Scientist: The target is a protein containing a peptidase S24/S26A/S26B/S26C domain, and the binder is a nanobody.

The target sequence, possibly just one domain, is: MRLQLPLFAVAVHGPSMAPTLRTGDALVVHRTRRVRTGDVVVATFRSRPGLLVVKRALREQDGGWWIQGDNEFVTDDSRAFGVADVLGRVVFRYWPRPGKLG

The starting nanobody is: QLQLVESGGGLVQAGGSMRLSCAASGSIIFSVMGWHRQAPGKQRELVAAIFDETANYDDSVKGRFTISRDNTKNTVYLQMNSLKVEDTAVYYCARWEVYIDDLKTYWGQGTQVTVSS

Predicted structure:
């Protein structure tokens, strides 16, 4: 018997995760709050409720996560908005090129 | 190990339609399913994928091909309309399974689609 994960789909918008992820990438996300440093996560900033973002989890802070984009030229992440609450961990890009993330 | 069996390929005239099927051994409810194709002398390319309620298509087939799934039959389909000679290829079903800390990929053996002018 295989253990199946609670999974959901997310599409990437915006340049903040380039080159790891690009606009139009379709992702499989494991719904969980248990993530580690270096994971790509789906999260919401506490300061911007209702906005879902895809960023890299850098460190735990205040019961949430400090998250940043992989694109060095885009700083619209925790540097601007502070701590985020994680909704899930990105485990797989299935479109346009299926594969695990770097 | 899971098996994928493609069927439905064959010879069709340009402008015609064809439906491919891919029967999986076991439930596909939480799987990512896709269709790749490989034309002679070319690399295998992903043409359509489906997960959850979302389907994605390569630009070369968008509007002509439709991927769908029947979870009660553990079967994924590719409806191909307005076929062109350029669609001639071996079509492969693919299945990706996400487990705790693992990703497993499964391939079918392929089905030939030949579009004649």
């Amino acid at each position: 018997m295989r253990l199946q994960l609670p999974l959901f789909a997310v599409a990437v918008h915006g340049p903040s995760m380039a080159p790891t992820l690009r606009t139009g990438d379709a992702l499989v996300v494991h719904r969980t709050r248990r993530v580690r440093t270096g994971d790509v996560v789906v999260a919401t900033f506490r300061s911007r409720p209702g906005l879902l973002v895809v960023k890299r989890a850098l460190r735990e802070q205040d019961g949430g996560w400090w998250i940043q984009g992989d694109n060095e030229f885009v700083t619209d992440d925790s540097r601007a908005f502070g701590v985020a609450d994680v909704l899930g961990r990105v485990v797989f890009r299935y479109w346009p090129r299926p594969g695990k993330l770097g | 190990q899971l098996q994928l069996v493609e069927s439905g390929g064959g010879l069709v005239q340009a402008g015609g339609s064809m439906r491919l099927s891919c029967a999986a051994s076991g439930s596909i409810i939480f799987s990512v399913m896709g269709w790749h194709r490989q034309a002679p002398g070319k690399q295998r390319e992903l043409v359509a994928a489906i997960f959850d309620e979302t389907a994605n298509y390569d630009d070369s087939v968008k509007g002509r091909f439709t991927i769908s799934r029947d979870n009660t039959k553990n079967t994924v389909y590719l409806q191909m309309n307005s076929l062109k000679v350029e669609d001639t290829a071996v079509y492969y079903c693919a299945r990706w399974e996400v487990y705790i800390d693992d990703l497993k990929t499964y391939w079918g053996q392929g089905t030939q689609v030949t579009v004649s002018s």

Where do they meet?

Colleague: On a largely hydrophobic patch of target strands, including L7, A9, V28, F92, Y94 and W95, with loop residues such as L5, P98 and K100 alongside. Numbering runs sequentially along each chain, without an antibody scheme. All structures and outcomes here come from computation, not experiment. Each step alters the best design so far, which we call the template.

Scientist: What does L103F do in the nanobody's CDR3?

Colleague: It is predicted to bind far better and becomes the template. Leucine touches target F92 and K100; phenylalanine keeps both and adds G99, plausibly because its broad ring covers more of the loop. Backbone hydrogen bonds also appear elsewhere, joining binder T54 to target Y94 and binder I100 to target R89.

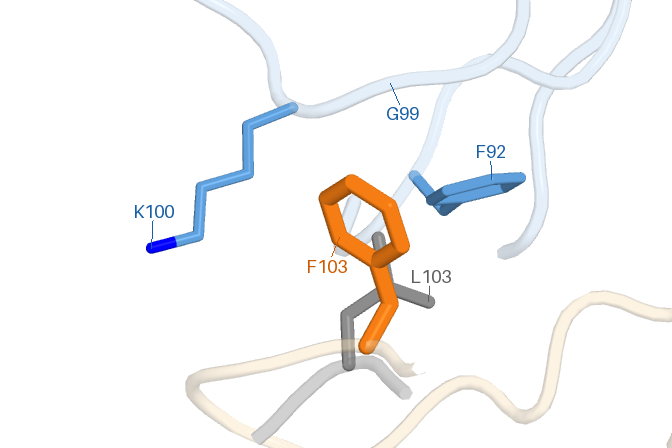
L103F beside target F92, G99 and K100, with the old side chain gray, the new one orange and target residues blue. Here and below, any dashes link polar atoms that lie close in one sampled model; the discussion ignores those that don't recur across predictions.

Scientist: And D102T, next door?

Colleague: Predicted binding is about the same, so D102 stays. The aspartate only grazes target K100, while threonine makes a backbone hydrogen bond to it, an extra contact that brings no clear benefit.

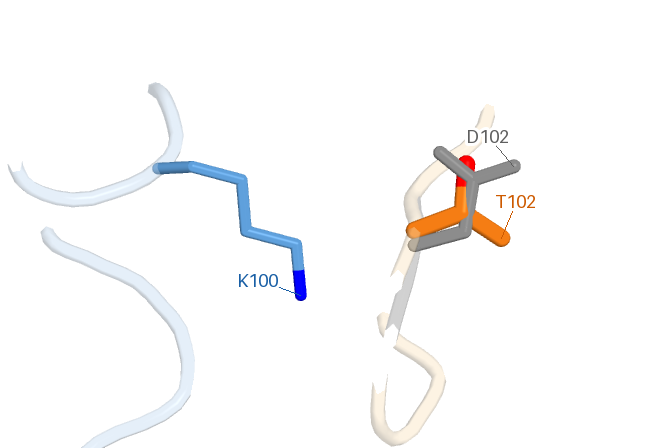
D102T with target K100.

Scientist: How about V32F in CDR1?

Colleague: That is a far poorer predicted binder, and valine is kept. Valine rests against target F92 and Y94, whereas the variant cannot be placed reliably. The space beside those rings may be too tight for a third.

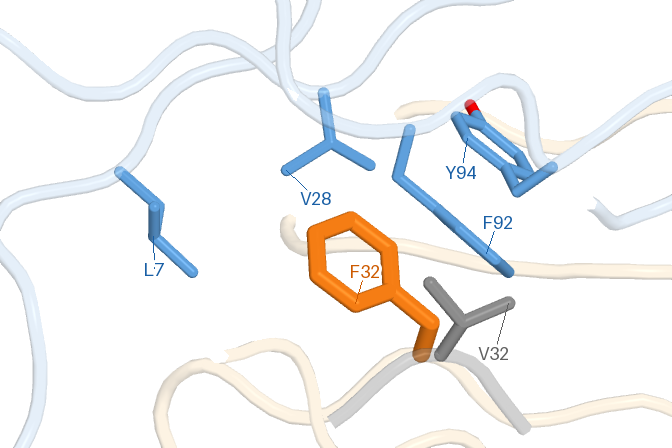
V32F among target L7, V28, F92 and Y94.

Scientist: Back in CDR3, what comes of I100P?

Colleague: This swap is predicted to improve binding and is carried forward. Isoleucine lies against target H30; proline meets target L5 instead and preserves the backbone hydrogen bond to R89. Proline restricts the backbone, so it may steady a loop shape that suits the site.

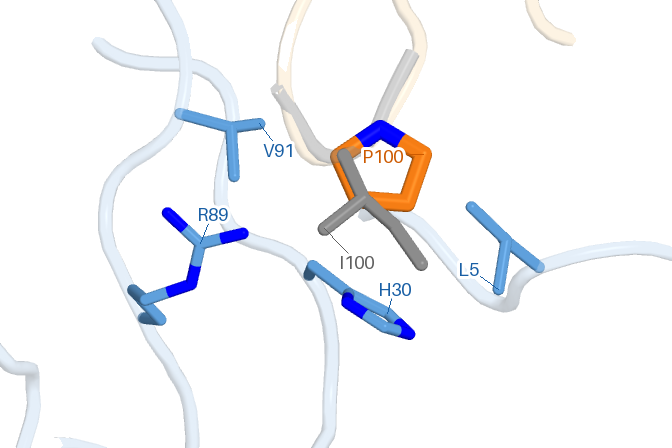
I100P with target L5, H30, R89 and V91.

Scientist: What if CDR2 takes T54V and N56H together?

Colleague: The pair is predicted to bind better, and both join the template. Valine replaces threonine's hydroxyl with a methyl, keeps the backbone bond to target Y94 and adds nonpolar contact with A9. Histidine gives up asparagine's hydrogen bond to target Y94, but lies against A26 and Y94 as well as W95. Binder A49 loses touch with target Y94. Fuller coverage of the hydrophobic patch could explain the gain, though neither swap can be credited alone.

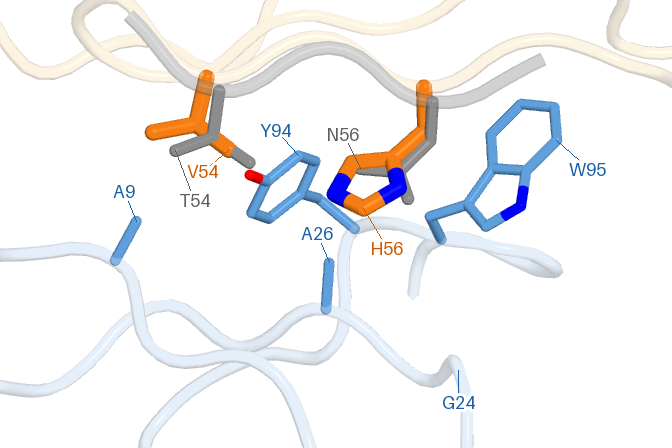
T54V and N56H with target A9, G24, A26, Y94 and W95.

Scientist: What about V54I in CDR2 with P100Q in CDR3?

Colleague: There is little change in predicted binding, and the template stands. The contacts with target A9 and L5 disappear, while the backbone bonds to Y94 and R89 survive. Those bonds may matter more here than the exact side chains.

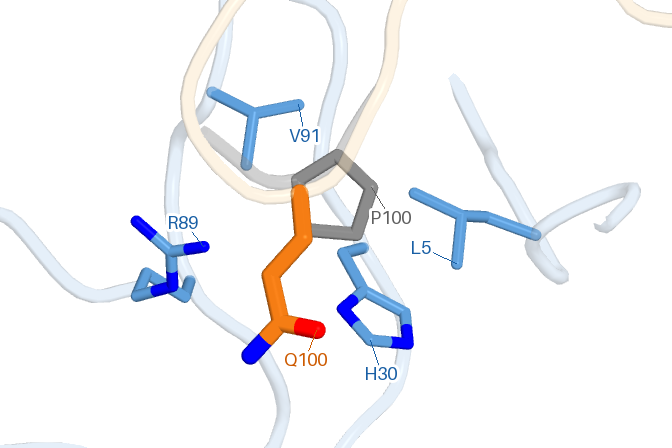
P100Q near target L5, H30, R89 and V91.

Scientist: Suppose H56N restores the asparagine, along with Y99N in CDR3?

Colleague: That step is predicted to impair binding greatly and is dropped. Binder N56 regains its hydrogen bond to target Y94 and still touches W95, but lacks the ring's packing against A26 and Y94. Binder position 99 trades a faint contact with target V91 for one with K100. Target R89 also loses its backbone bond to binder P100 and its salt bridge to D101. Both loops are affected, so the blame cannot be assigned to one swap.

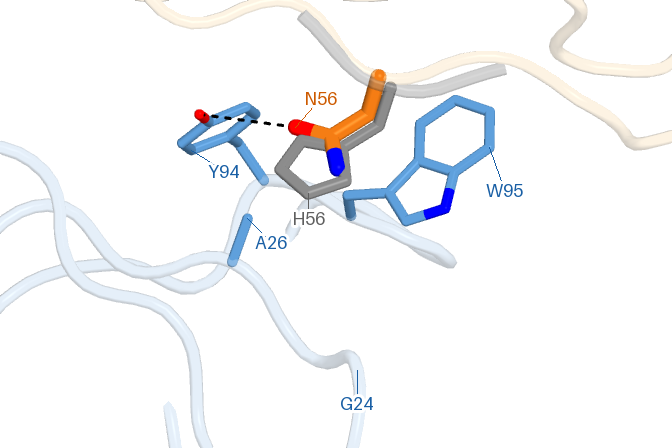
H56N beside target G24, A26, Y94 and W95.

Scientist: How does A49Y in CDR2 fare?

Colleague: It is predicted to bind far worse, so alanine remains. Its methyl group sits against target W95, and with tyrosine no dependable arrangement of the complex emerges. A large ring probably has no room there.

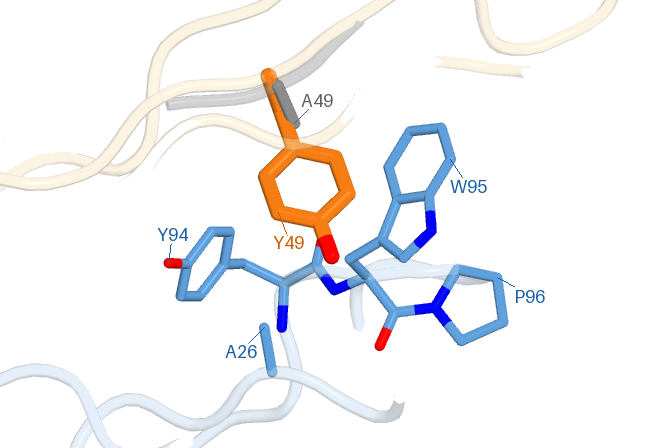
A49Y laid onto the template's pose, with target A26, Y94, W95 and P96.

Scientist: And Y57V, further along CDR2?

Colleague: Predicted binding hardly moves, and Y57 is retained. Either side chain only brushes target W95, which suggests a peripheral position. A salt bridge appears between binder D101 and target R36, without evident advantage.

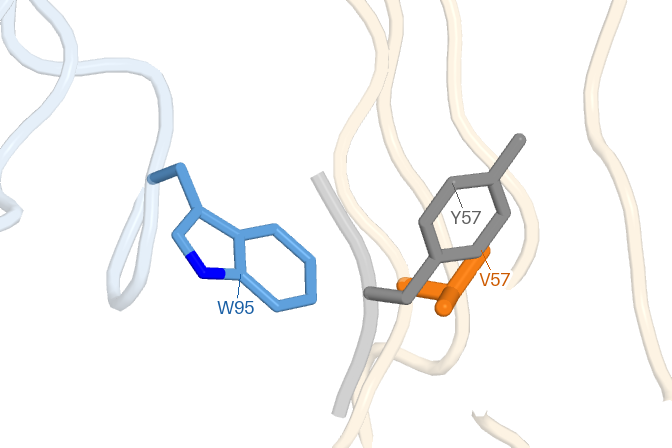
Y57V beside target W95.

Scientist: What happens with P100V and F103Y, both in CDR3?

Colleague: They make a poorer predicted binder and are left out. Valine keeps proline's contacts with target L5 and R89, and tyrosine keeps phenylalanine's with F92, G99 and K100, so the contacts don't explain the loss. A looser loop or a hydroxyl that is costly to bury might contribute.

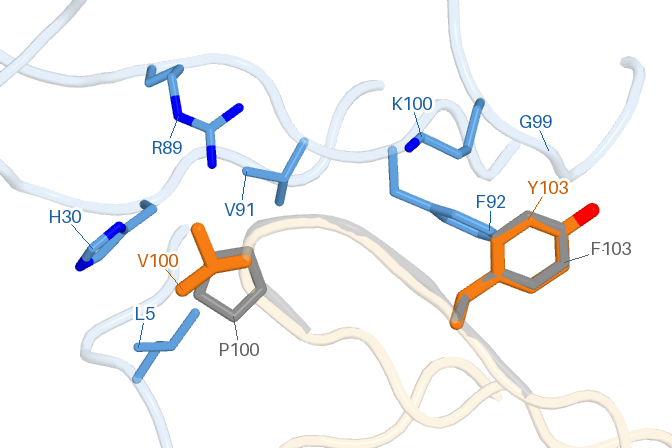
P100V and F103Y with target L5, R89, F92, G99 and K100 among the residues drawn.

Scientist: What does D101P do in that loop?

Colleague: It is predicted to impair binding severely, so aspartate stays. Aspartate forms a salt bridge with target R89 and a backbone hydrogen bond with K100. Proline holds no lasting contact, and the nanobody sits differently on the target. Its constrained backbone, which has no amide hydrogen, may be incompatible with the loop at this position.

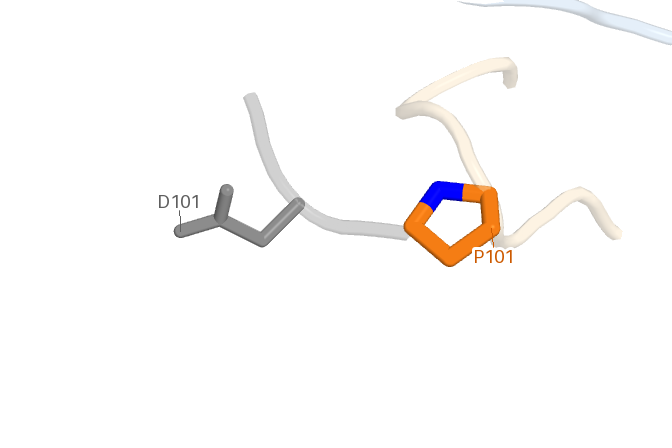
D101P with the old binder laid onto the new pose and no target residue near enough to draw.

Scientist: And F51Y in CDR2 combined with Y99L in CDR3?

Colleague: The combination is predicted to bind much worse and is set aside. Phenylalanine nestles among target L7, F8, A9, V28 and Y94. In a shifted pose, tyrosine instead meets target F92, Y94 and P98 and hydrogen-bonds to the Y94 backbone. Binder V54 loses target A9, and leucine at binder position 99 loses the slight contact with target V91. The hydrophobic cluster may reject a hydroxyl, although this step doesn't isolate that effect.

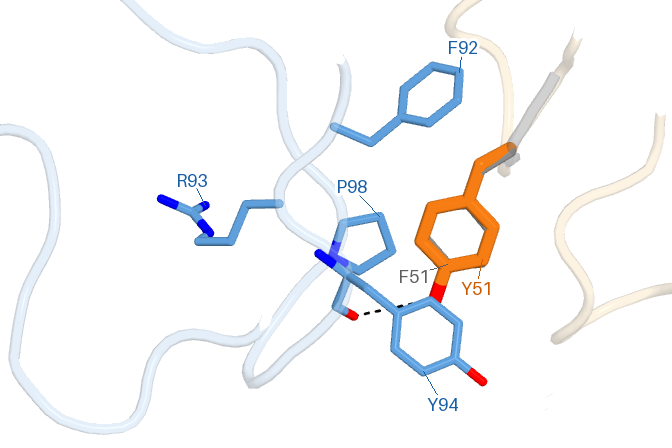
F51Y with the old binder laid onto the new pose, beside target F92, R93, Y94 and P98.

Scientist: What about I50V in CDR2?

Colleague: It is an about equally good predicted binder, and the template is unchanged. Both residues lie at the very fringe of target Y94, so removing one carbon probably takes little from the interface.

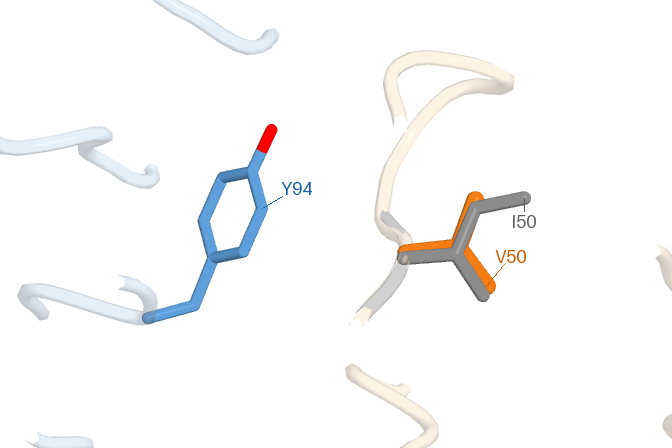
I50V near target Y94.

Scientist: How do S27Q in CDR1 and H56W in CDR2 do together?

Colleague: They give a much poorer predicted binder, and neither is kept. Binder S27 has no stable contact, while H56 fits against target A26, Y94 and W95. The variant has no trustworthy placement. Tryptophan's bulk is the likelier cause, but the swaps are not separated.

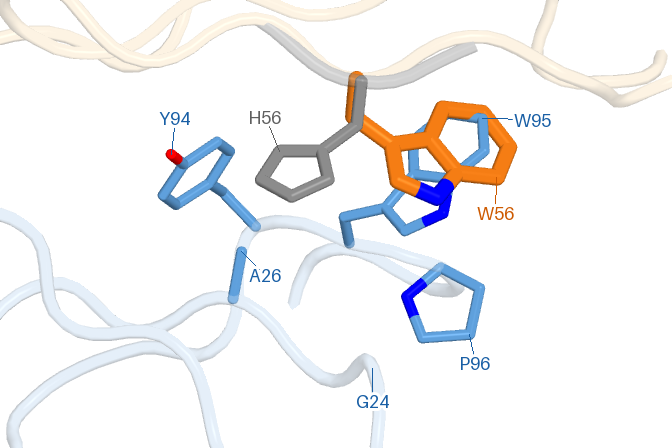
H56W laid onto the template's pose, with target G24, A26, Y94, W95 and P96.

Scientist: And F51W alone, in CDR2?

Colleague: Binding is predicted to be far worse, so phenylalanine stays. Its fit among target L7, F8, A9, V28 and Y94 gives way to an uncertain complex. Tryptophan is also aromatic, which suggests that this spot selects for size and shape too.

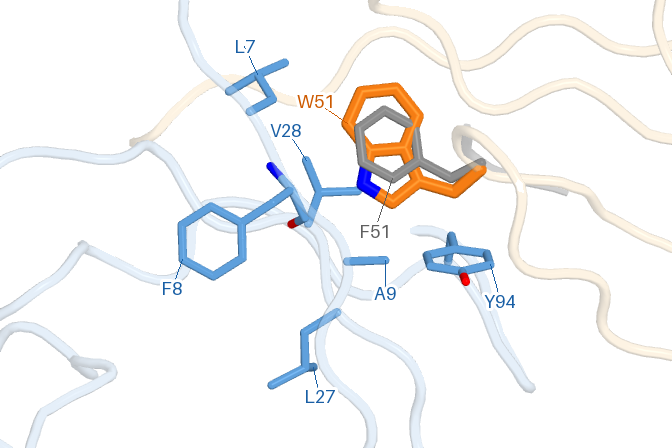
F51W laid onto the template's pose, among target L7, F8, A9, L27, V28 and Y94.

Scientist: What if D101R reverses a charge in CDR3?

Colleague: Predicted binding stays roughly level, and the template keeps D101. Arginine forfeits the salt bridge to target R89 and lies against the like-charged R36 and R89. However, it pairs with target D39 and retains the backbone bond to K100. The new pairing may offset the repulsion. Set beside the proline result, this suggests that the backbone matters more here than the sign of the charge.

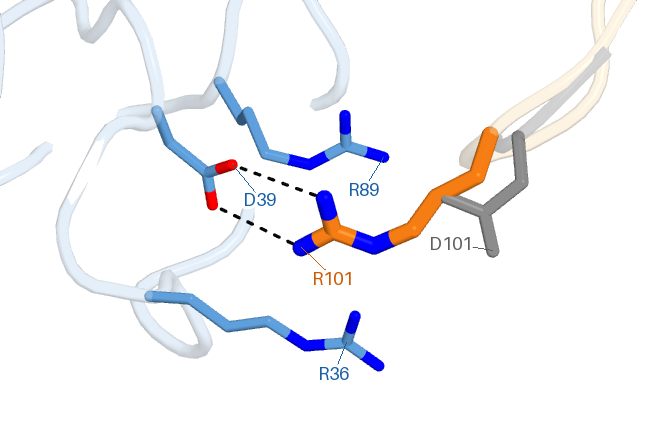
D101R with target R36, D39 and R89.

Scientist: What does S27D do in CDR1?

Colleague: It makes no appreciable difference to predicted binding, so serine remains. Neither residue engages the target steadily, and the added charge presumably faces solvent.

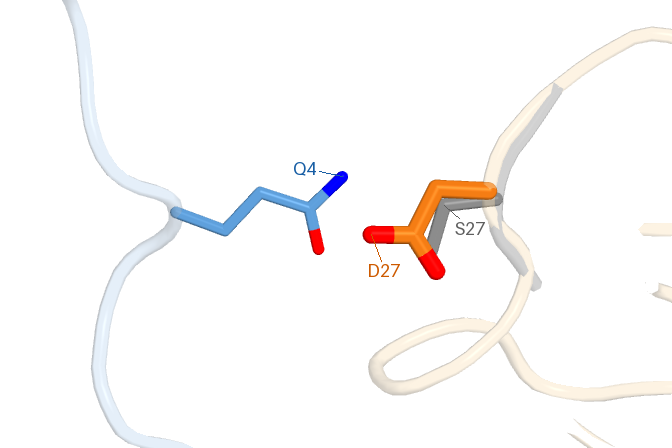
S27D with target Q4.

Scientist: And V98M in CDR3?

Colleague: It is predicted to bind about as well and is not adopted. Valine touches target V91 and F92. The longer methionine also reaches target L3, L7 and V28, with a hydrogen bond between its backbone and that of L3. Target R2 gains contact and a salt bridge with binder E97, but comes close to the like-charged binder R95. That repulsion, or the cost of ordering flexible groups, may cancel the gains.

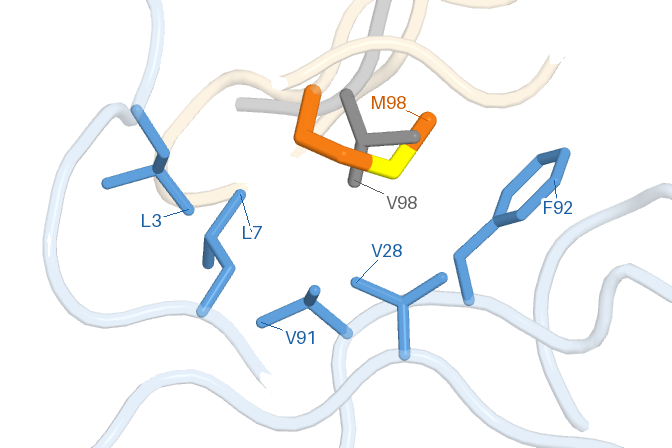
V98M among target L3, L7, V28, V91 and F92.

Scientist: What about V32Y in CDR1 with W96L in CDR3?

Colleague: The pair is predicted to impair binding sharply and is discarded. Tyrosine keeps valine's contact with target Y94 but loses F92, while leucine keeps tryptophan's contact with target F92 but loses P98. Binder V54 lets go of target A9 and Y94, and the salt bridge from binder D101 to target R89 breaks. New links from binder H56, V98 and Y99 to target Y94, L7 and R2, respectively, don't compensate. Enlarging one side chain while shrinking the other may upset the fit around target F92.

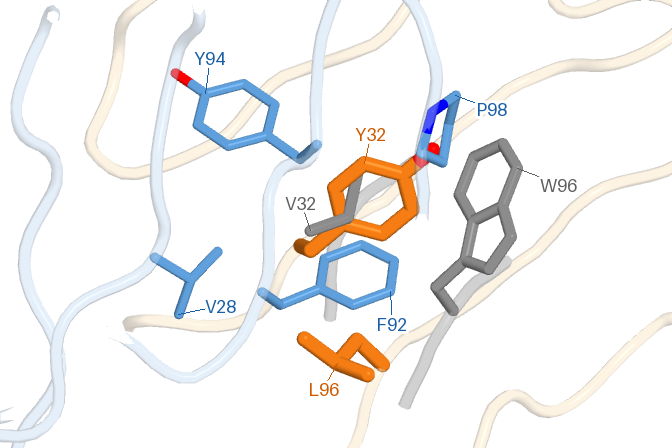
V32Y and W96L with target V28, F92, Y94 and P98.

Scientist: Which design comes out best overall?

Colleague: The one carrying T54V, N56H, I100P and L103F. It is predicted to bind far better than the start, with a confidently modelled interface.

Its sequence is: QLQLVESGGGLVQAGGSMRLSCAASGSIIFSVMGWHRQAPGKQRELVAAIFDEVAHYDDSVKGRFTISRDNTKNTVYLQMNSLKVEDTAVYYCARWEVYPDDFKTYWGQGTQVTVSS

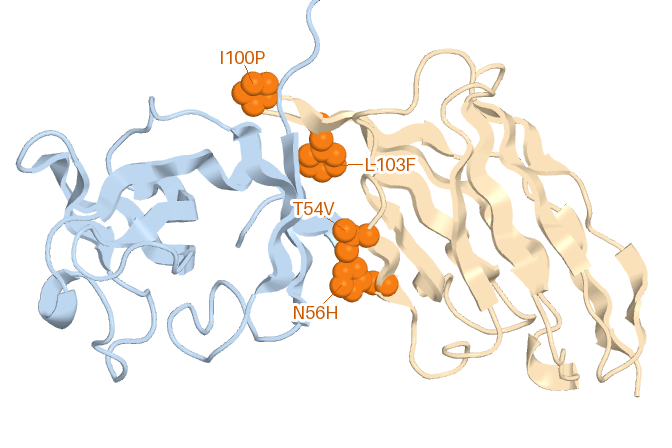
The whole final complex, with the target pale blue, the binder pale orange and side chains that differ from the start as orange spheres.

Scientist: So what does this target want from a binder?

Colleague: The predictions favor closely fitted, mostly nonpolar side chains. Binder F51 fills the patch around target L7, A9 and V28, while binder V32, W96, V98 and F103 gather around target F92, with phenylalanine much preferred to leucine at 103. Binder L46, a small A49 and a modest ring at H56 cover target W95, and binder F30 and P100 meet target L5.

They also favor backbone hydrogen bonds from binder positions 54, 100 and 101 to target Y94, R89 and K100, respectively. Valine, proline and aspartate serve there, with some latitude in side chain. The single swaps at binder positions 27, 50, 57, 98 and 102 change little, even when they add contacts.

On the binder, the predictions argue against large rings at 32 and 49, tryptophan at 51 and proline at 101. Tyrosine at 51 or 103, tryptophan at 56 and leucine at 96 also look unfavorable, though that evidence comes only from paired swaps.